# Shaping a minibinder against a putative repressor-like protein

The target is a putative repressor-like protein, and the sequence used here may be just one domain of it. Its site combines an N-terminal helix carrying E6, Q9, E10 and Y13, the following stretch from D16 to Q19, and a later helical surface running from N79 to N91.

Target sequence: MSIISERIQEALYAKDMKQSDLVEKTGISKSSISTYISGAFEPKQKNLYKIAKALNVDPSWLIGNDVPMDMEGNGLFSNYELASFAVKIRNDLEAQQLLKIYYNELTKENRKLLIEIAKGLSGN

The binder is a helical miniprotein of 88 residues.

Starting sequence: PSREEVVELVRMALSQLEGLYEAGEVGSAEARQIYASIWNILRHGSSSEKAKEVMEMAFKAYNADDPEEKRELVKELIELVREWLGEQ

Predicted complex (target, then binder):
Amino acid sequence: MSIISERIQEALYAKDMKQSDLVEKTGISKSSISTYISGAFEPKQKNLYKIAKALNVDPSWLIGNDVPMDMEGNGLFSNYELASFAVKIRNDLEAQQLLKIYYNELTKENRKLLIEIAKGLSGN
Amino acid sequence: PSREEVVELVRMALSQLEGLYEAGEVGSAEARQIYASIWNILRHGSSSEKAKEVMEMAFKAYNADDPEEKRELVKELIELVREWLGEQ
């Protein structure tokens, strides 16, 4: 059972950070960080807090509680959903075109309108 | 998620990873996204021991700084993903 170990790894991926970046930002030894990630040892409270701060995640989330990962998180997607979309989009030219229009060409008002249209199309 | 959806996503990720491996691009931002995607998809989509082996290798490949070491880890990752798919 290594929920802290898994959540450290999950956070590193989500923040596009490497294990070495965590070592640098926390000042915790490379060997200790390695044991926390493998699940051989769990970080005590002091190091847990340093890790959460370095990753910019809620410490309550890091220890396994069912709360959002990010202190600022307001996303619609689980990490599974984000990962699946990343894989799908790479081979989906129409999705890529839609995203390009959304971010580069639409006003905030028209983005909201597009979302309402899309909702209508998904309903029967 | 359904087993069929997980398998299809992993197949897509494998194809993308194989392409980057052949192109020598294992250190790219695109490659890092693939290692992350494989790890996240399997964490939620499979509890098998092979899936755990894949996830461990994906994390090692993600973190490796030495280009030659990363390339060997990615070669192993590709083999492990193929093995996982063969068990499905």
């Amino acid at each position: 059972m290594s929920i802290i170990s898994e959540r450290i790894q999950e956070a590193l991926y989500a923040k596009d950070m490497k294990q070495s970046d965590l070592v640098e930002k926390t000042g915790i030894s490379k060997s200790s960080i390695s044991t926390y990630i493998s699940g051989a040892f769990e970080p005590k409270q002091k190091n847990l807090y340093k890790i959460a701060k370095a990753l910019n995640v809620d410490p309550s989330w890091l220890i396994g509680n069912d709360v959002p990962m990010d202190m600022e998180g307001n996303g619609l997607f689980s990490n599974y959903e984000l990962a699946s979309f990343a894989v799908k989009i790479r081979n989906d030219l129409e999705a890529q075109q839609l995203l390009k229009i959304y971010y580069n060409e639409l006003t905030k008002e028209n983005r909201k309108l597009l979302i309402e249209i899309a909702k209508g199309l998904s309903g029967n | 998620p359904s087993r069929e959806e997980v398998v299809e996503l992993v197949r897509m990720a494998l194809s993308q990873l194989e392409g980057l491996y052949e192109a020598g691009e294992v250190g790219s931002a695109e490659a890092r996204q693939i290692y992350a995607s494989i790890w996240n998809i399997l964490r939620h989509g499979s509890s098998s021991e092979k899936a755990k082996e894949v996830m461990e290798m994906a994390f090692k490949a993600y973190n490796a700084d030495d280009p030659e070491e990363k390339r060997e880890l990615v070669k192993e990752l590709i083999e492990l993903v193929r093995e996982w798919l063969g068990e499905q």

Nothing here has been assayed, so every structure and every effect on binding is a model's prediction. Each step alters the baseline, meaning the best design so far, and is compared with it.

## The target's K18 and its later helical surface

Step 1 is D65→N, at a binder loop residue that forms a salt bridge with the target's K18. The change is predicted to weaken binding sharply, and the starting design stays the baseline. The model cannot place this variant reliably, so there are no new contacts to read. Asparagine keeps the shape of aspartate but drops the charge, which suggests that K18 needs an acidic partner, perhaps especially with the binder's K70 close by.

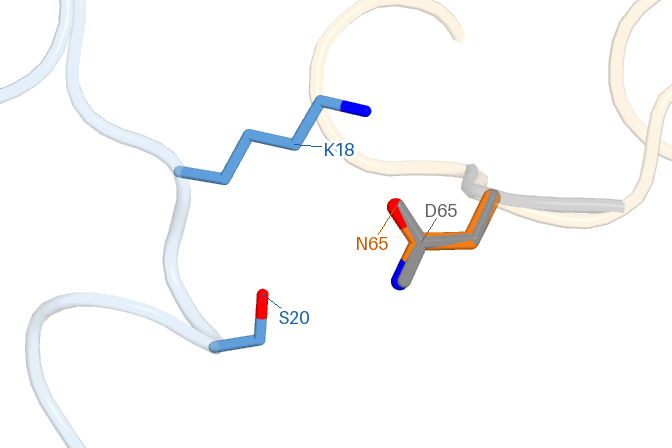
D65→N beside the target's K18 and S20, with the old side chain in gray, the new one in orange and target residues in blue. These views use one predicted model apiece and draw its polar contacts as dashes; the text goes by what most predictions agree on, which may be fewer bonds.

Step 2 is L9→I/E30→Y. The binder's L9, in helix 1, rests against the target's S84 and K88, while its E30, in helix 2, lies against R90. In the model the pair seems to hurt badly, and it is dropped. No dependable pose emerges. Isoleucine branches nearer the backbone and may fit less well, and tyrosine removes an acid beside an arginine, but either could be responsible.

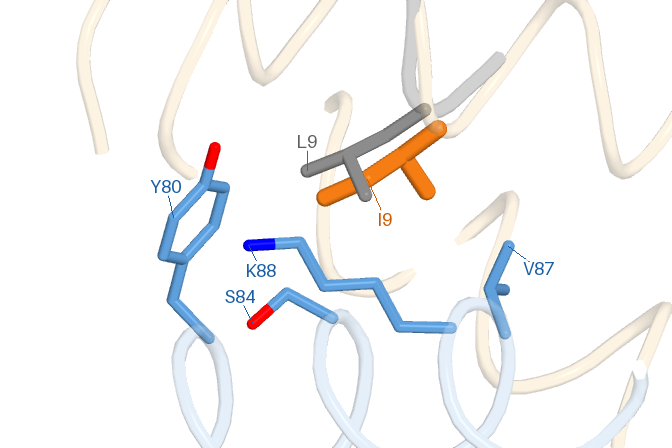
L9→I with the target's Y80, S84, V87 and K88.

## Binder helix 2 along the target's N-terminal helix

Step 3 is A36→K/R43→N. The binder's A36 touches the target's Y13, and its R43 makes salt bridges with E6 and E10, though it also sits near the positive R7. With these changes the binder is expected to engage the target far less readily, so neither is kept. Its placement becomes uncertain. Lysine may crowd Y13, or asparagine may be too short to reach the glutamates.

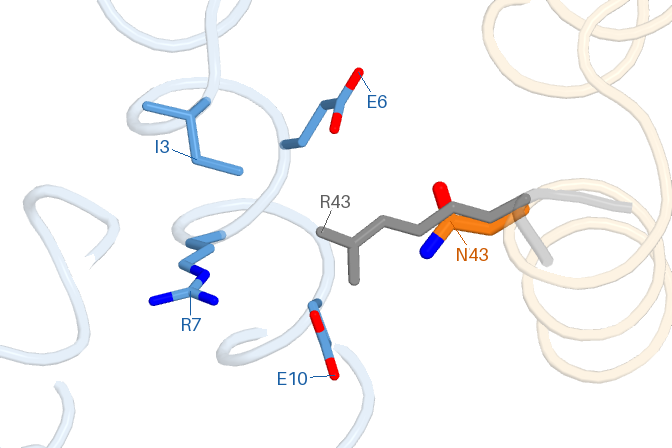
R43→N with the target's I3, E6, R7 and E10.

Step 4 is W39→H. The binder's tryptophan hydrogen-bonds to the target's Q9 and covers Q9, E10 and Y13. Predicted binding deteriorates greatly for this variant, and W39 stays. The model finds no convincing complex. Histidine can also donate a hydrogen bond, so the likely loss is the broad, mostly nonpolar face of the indole.

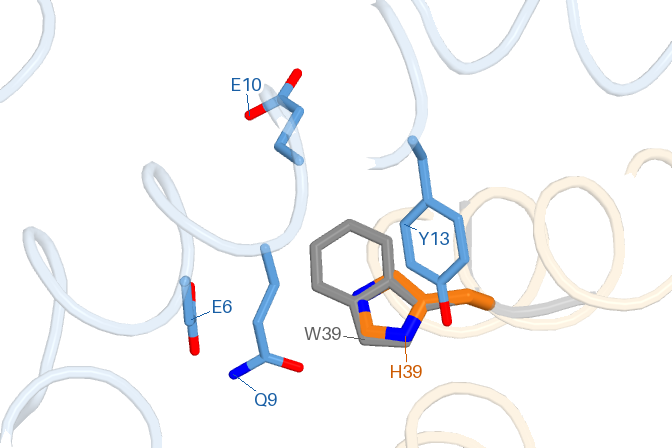
W39→H with the target's E6, Q9, E10 and Y13.

Step 5 is N40→I, where the binder's asparagine only grazes the target's E10, Y13, N79, Y80 and A83. The model says this leaves the interface about as strong as before, and the baseline is unchanged. I40 packs against Y13, N79 and A83, and the binder's A13 and Q33 pick up contacts with the target's V87 and R90. However, the binder's R43 loses its salt bridge to E10, and its Y62 loses a hydrogen bond to the target's L12 backbone. The gains and losses may simply cancel.

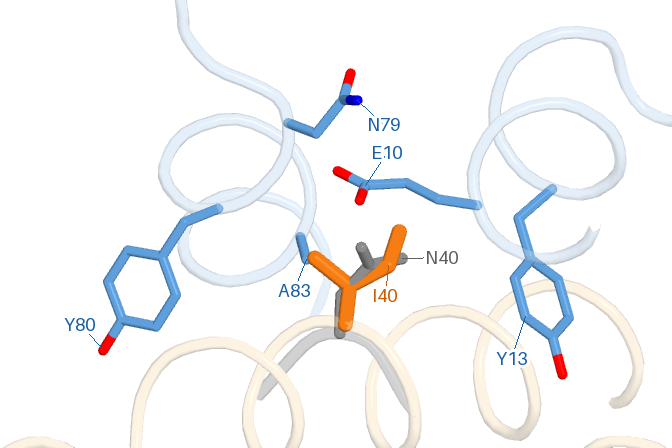
N40→I among the target's E10, Y13, N79, Y80 and A83.

Step 6 is N40→Q/D65→L, altering the same loosely fitting asparagine and the binder's salt-bridge partner for the target's K18. The pair is predicted to weaken binding severely and is discarded. There is no trustworthy pose. Removing the charge at 65 was already costly in step 1 and could account for this, so we learn little about glutamine at 40.

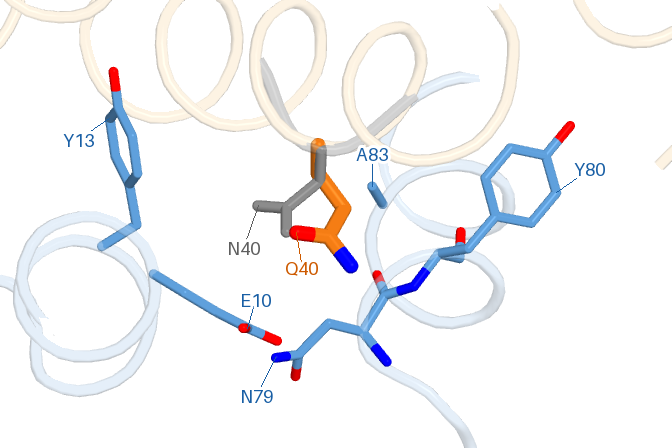
N40→Q among the target's E10, Y13, N79, Y80 and A83.

Step 7 is R43→D, reversing the charge of the binder residue paired with the target's E6 and E10. The change seems to hurt a great deal in the prediction and is not adopted. Again the binder has no settled position. A short, negative side chain would give up both salt bridges and probably be repelled by the glutamates.

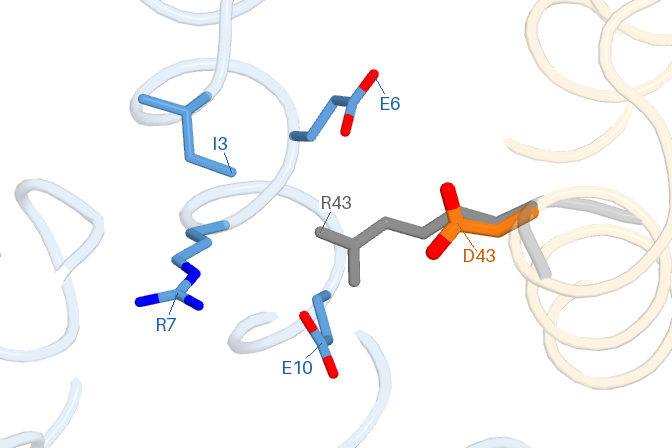
R43→D with the target's I3, E6, R7 and E10.

## Around the target's Y13, K18 and R90

Step 8 is R32→D/N40→I. The binder's R32 forms a salt bridge with the target's D16, and its N40 makes only glancing contacts around Y13 and A83. The binder is now predicted to bind more readily, and this becomes the baseline. D32 switches partners to the target's K18, I40 packs as in step 5, and the binder's H44 gains a hydrogen bond to E10. Since N40→I alone was neutral, the benefit probably comes from D32, either by itself or together with I40.

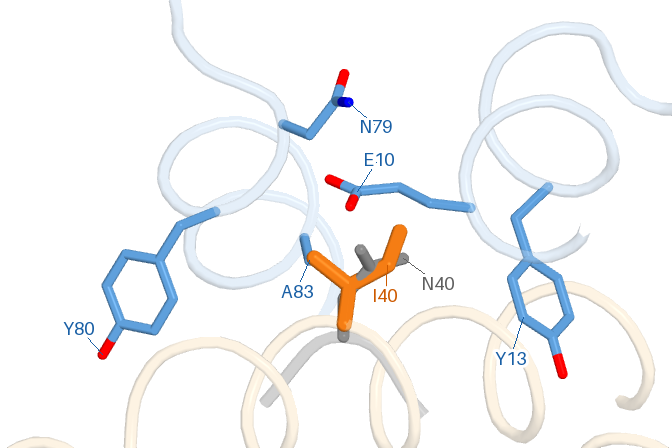
N40→I with the target's E10, Y13, N79, Y80 and A83.

Step 9 is A36→G, removing the binder methyl group that rests on the target's Y13. Modelled binding improves, and the glycine is carried forward. G36 hardly meets Y13, and the binder's I40 loses its contact with that ring, but the binder's S37 now reaches the target's A83. Glycine usually costs helix stability, so the gain may come from extra room that lets helix 2 settle differently.

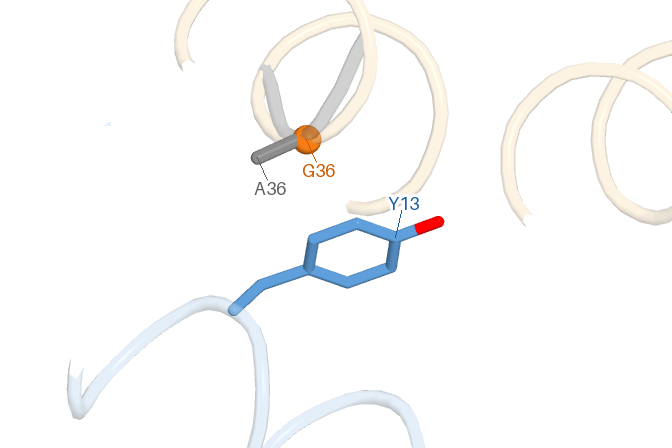
A36→G beside the target's Y13.

Step 10 is G36→F/N63→R. The binder's G36 only brushes the target's Y13, and its N63, in helix 3, hydrogen-bonds to the backbone of Q19. The model says the pair weakens the interface drastically, so the baseline stands. It offers no reliable arrangement. A phenyl ring could collide with Y13, while arginine could lose the backbone bond and adds positive charge near K18; the effects cannot be separated.

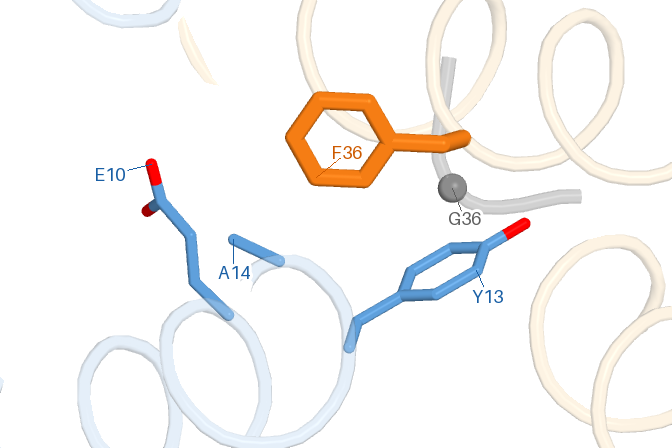
G36→F with the target's E10, Y13 and A14.

Step 11 is L9→F/Y62→F. The binder's L9 sits against the target's S84, V87 and K88. Its Y62 lies across Y13, M17 and K18, hydrogen-bonding to the M17 backbone and, through its own backbone, to K18. Together the changes are predicted to weaken binding heavily, and both are rejected. The complex is too uncertain to inspect. Phenylalanine may be too bulky at 9, and at 62 it lacks the hydroxyl that can bond to the target's backbone.

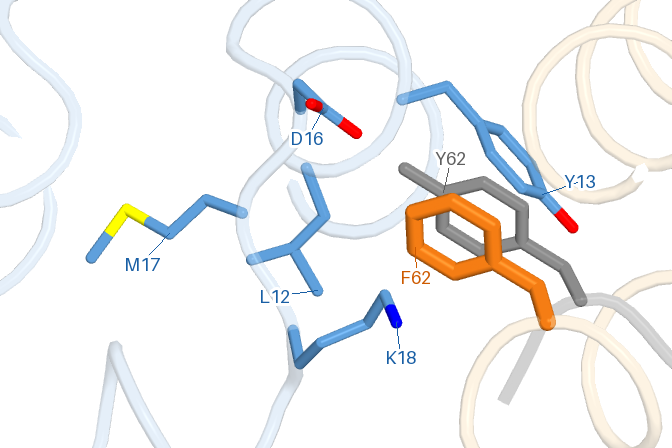
Y62→F with the target's L12, Y13, D16, M17 and K18.

Step 12 is E5→L/D32→Q. The binder's E5 skims the target's Y80 and K88, and its D32 holds the salt bridge to K18. This pair seems to hurt predicted binding and is set aside. L5 finds little to touch, and Q32 only grazes K18. The binder's D65 pairs with K18 instead, while its E30 and I34 lose contacts with the target's R90. Losing the charge at 32 is a plausible cause and fits step 8, although E5→L may contribute.

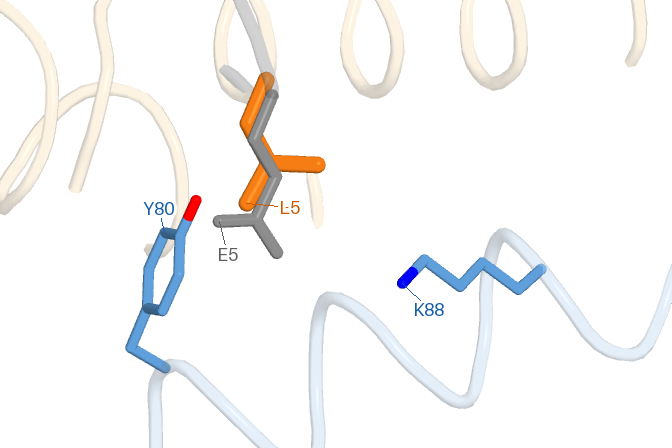
E5→L near the target's Y80 and K88.

Step 13 is S37→D, at a binder serine that touches the target's A83. The binder is now expected to bind more readily, giving a new baseline. D37 packs against A83 and V87 and forms a salt bridge with the target's R90. That arginine also gains a hydrogen bond from the binder's Q16, while letting go of the binder's E30 and Q33. Position 37 appears to be a better place than 30 from which to pair with R90.

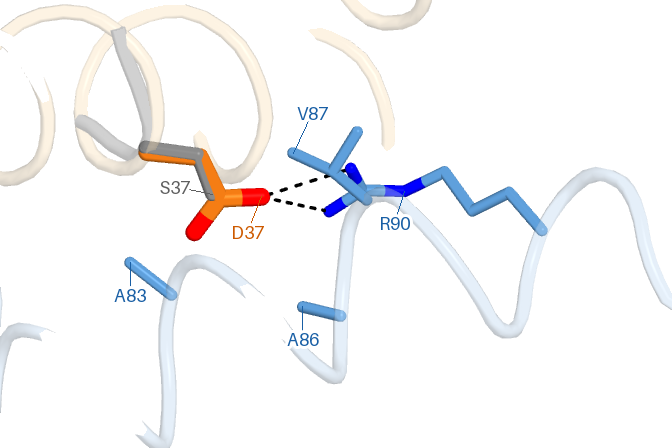
S37→D with the target's A83, A86, V87 and R90.

## The target's E6 corner and both flanks of the site

Step 14 is R43→Y/M55→R. By now the binder's R43 packs and forms a salt bridge with the target's E6 alone, and its M55, in helix 3, has no lasting target contact. Predicted binding improves for this variant, and both changes join the baseline. Y43 hydrogen-bonds to E6 and lies against E6 and E10, R55 just reaches E6, and the binder's I40 regains the target's Y13. Position 43 evidently need not be positive: reach and a hydrogen-bond donor may suffice, perhaps with R55 supplying the charge. Neither change can take sole credit.

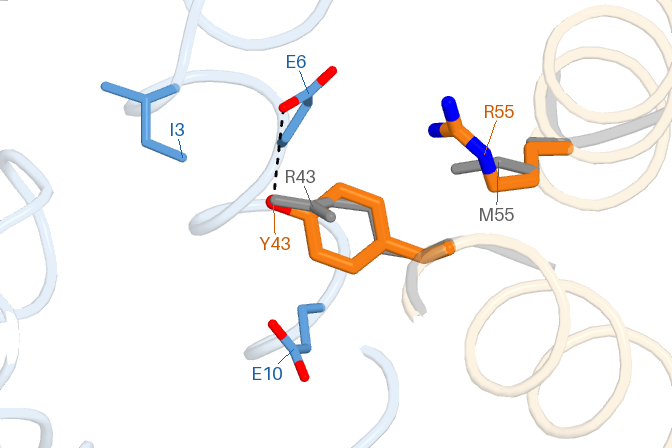
R43→Y/M55→R with the target's I3, E6 and E10.

Step 15 is P1→A/E30→K. The binder's P1 rests on the target's Y80, and its E30 now has only slight contact with R90. The model says the interface stays about as strong, so the baseline is retained. A1 still touches Y80, and K30 remains at the fringe of R90. The charge reversal is probably tolerated because D37 has taken over the salt bridge.

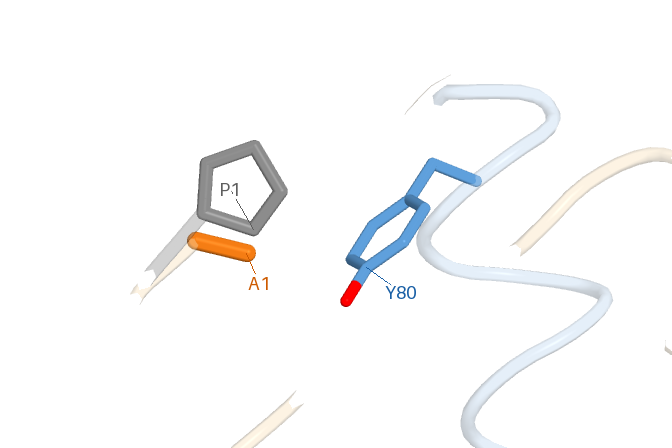
P1→A beside the target's Y80.

Step 16 is R55→F, at the binder arginine that lightly touches the target's E6. The change is predicted to weaken binding markedly, and R55 stays. F55 grazes the target's M1, the binder's E56 comes to rest on M1, and its Y43 loses contact with E10. These small shifts do not explain so large a drop. Positive charge near the acidic patch may matter even without a close salt bridge.

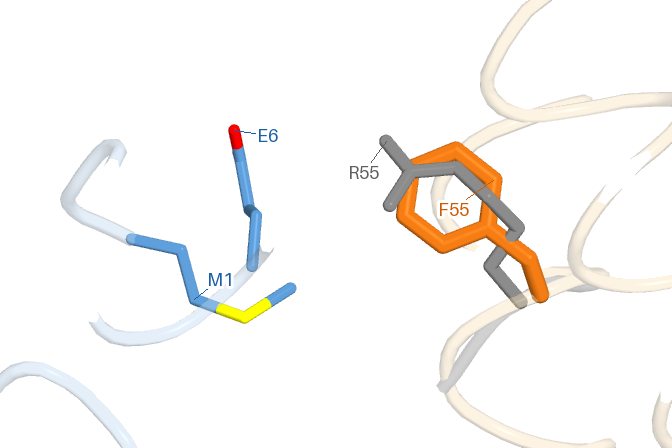
R55→F with the target's M1 and E6.

Step 17 is Y62→E, replacing the binder ring that spans the target's Y13, M17 and K18 and bonds to the M17 backbone. In the model this seems to hurt severely, and the tyrosine is kept. E62 touches and hydrogen-bonds to Y13 but loses M17 and K18, forming no salt bridge with the lysine. Glutamate probably cannot replace the ring's packing, and its carboxylate cannot donate a hydrogen bond as the hydroxyl does.

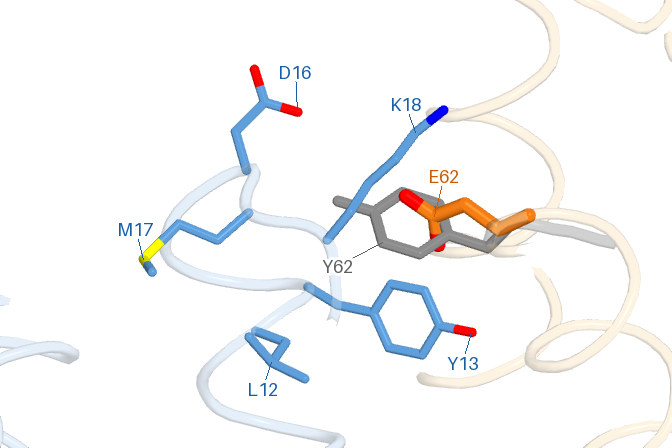
Y62→E with the target's L12, Y13, D16, M17 and K18.

Step 18 is I34→V/I40→R. The binder's I34 leans on the target's R90, and its I40 nestles among Y13, N79 and A83. The binder is now predicted to bind far less readily, and the pair is dropped. V34 still meets R90, while R40 keeps Y13 and A83 but loses N79. Burying a long, charged side chain at 40 is the likelier problem, though the valine is not tested separately.

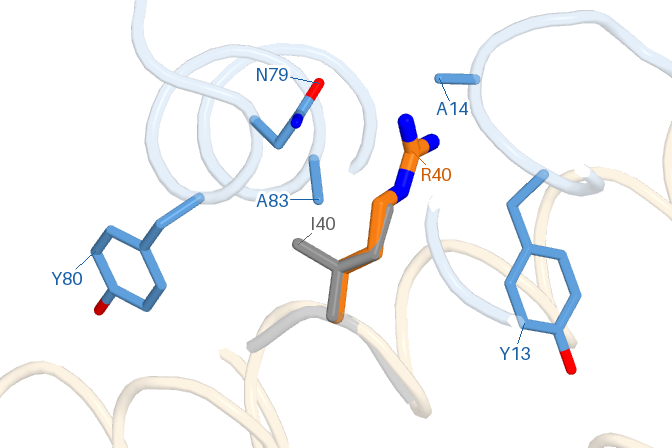
I40→R with the target's Y13, A14, N79, Y80 and A83.

## The interface as a whole

The best design comes from step 14 and carries R32→D/A36→G/S37→D/N40→I/R43→Y/M55→R. Its predicted binding is far better than that of the starting design, and the model places it with confidence.

Final sequence: PSREEVVELVRMALSQLEGLYEAGEVGSAEADQIYGDIWIILYHGSSSEKAKEVREMAFKAYNADDPEEKRELVKELIELVREWLGEQ

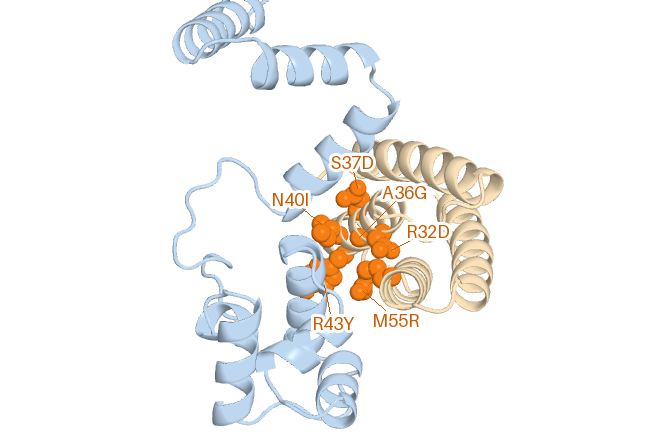
The final complex, with the target in pale blue, the binder in pale orange and side chains that differ from the start as orange spheres.

The predictions favor a binder that surrounds the target's Y13 with large aromatics: W39, the untested F59, and Y62, which also bonds to the M17 backbone. Nearby, they favor glycine over alanine at binder position 36 and accept isoleucine at 40. On the target's later helical surface, the binder's L9, M12 and A13 cover V87, and its I41 and H44 meet Y80, though none of these is probed alone.

Around that core, the predictions favor matching the target's charges. Its K18 wants an acid, supplied by the binder's D65 at first and D32 in the end, and its R90 pairs well with aspartate at 37. Its E6 and E10 suit a long hydrogen-bond donor at binder position 43, with arginine at 55. Binder positions 1 and 30 look permissive once D37 is present.

The predictions argue against histidine at binder position 39, an acid at 43 or 62, phenylalanine at 55, and removing K18's acidic partner. Bulk at 36, arginine at 40 and replacements for L9 also look risky, but that evidence comes only from paired changes.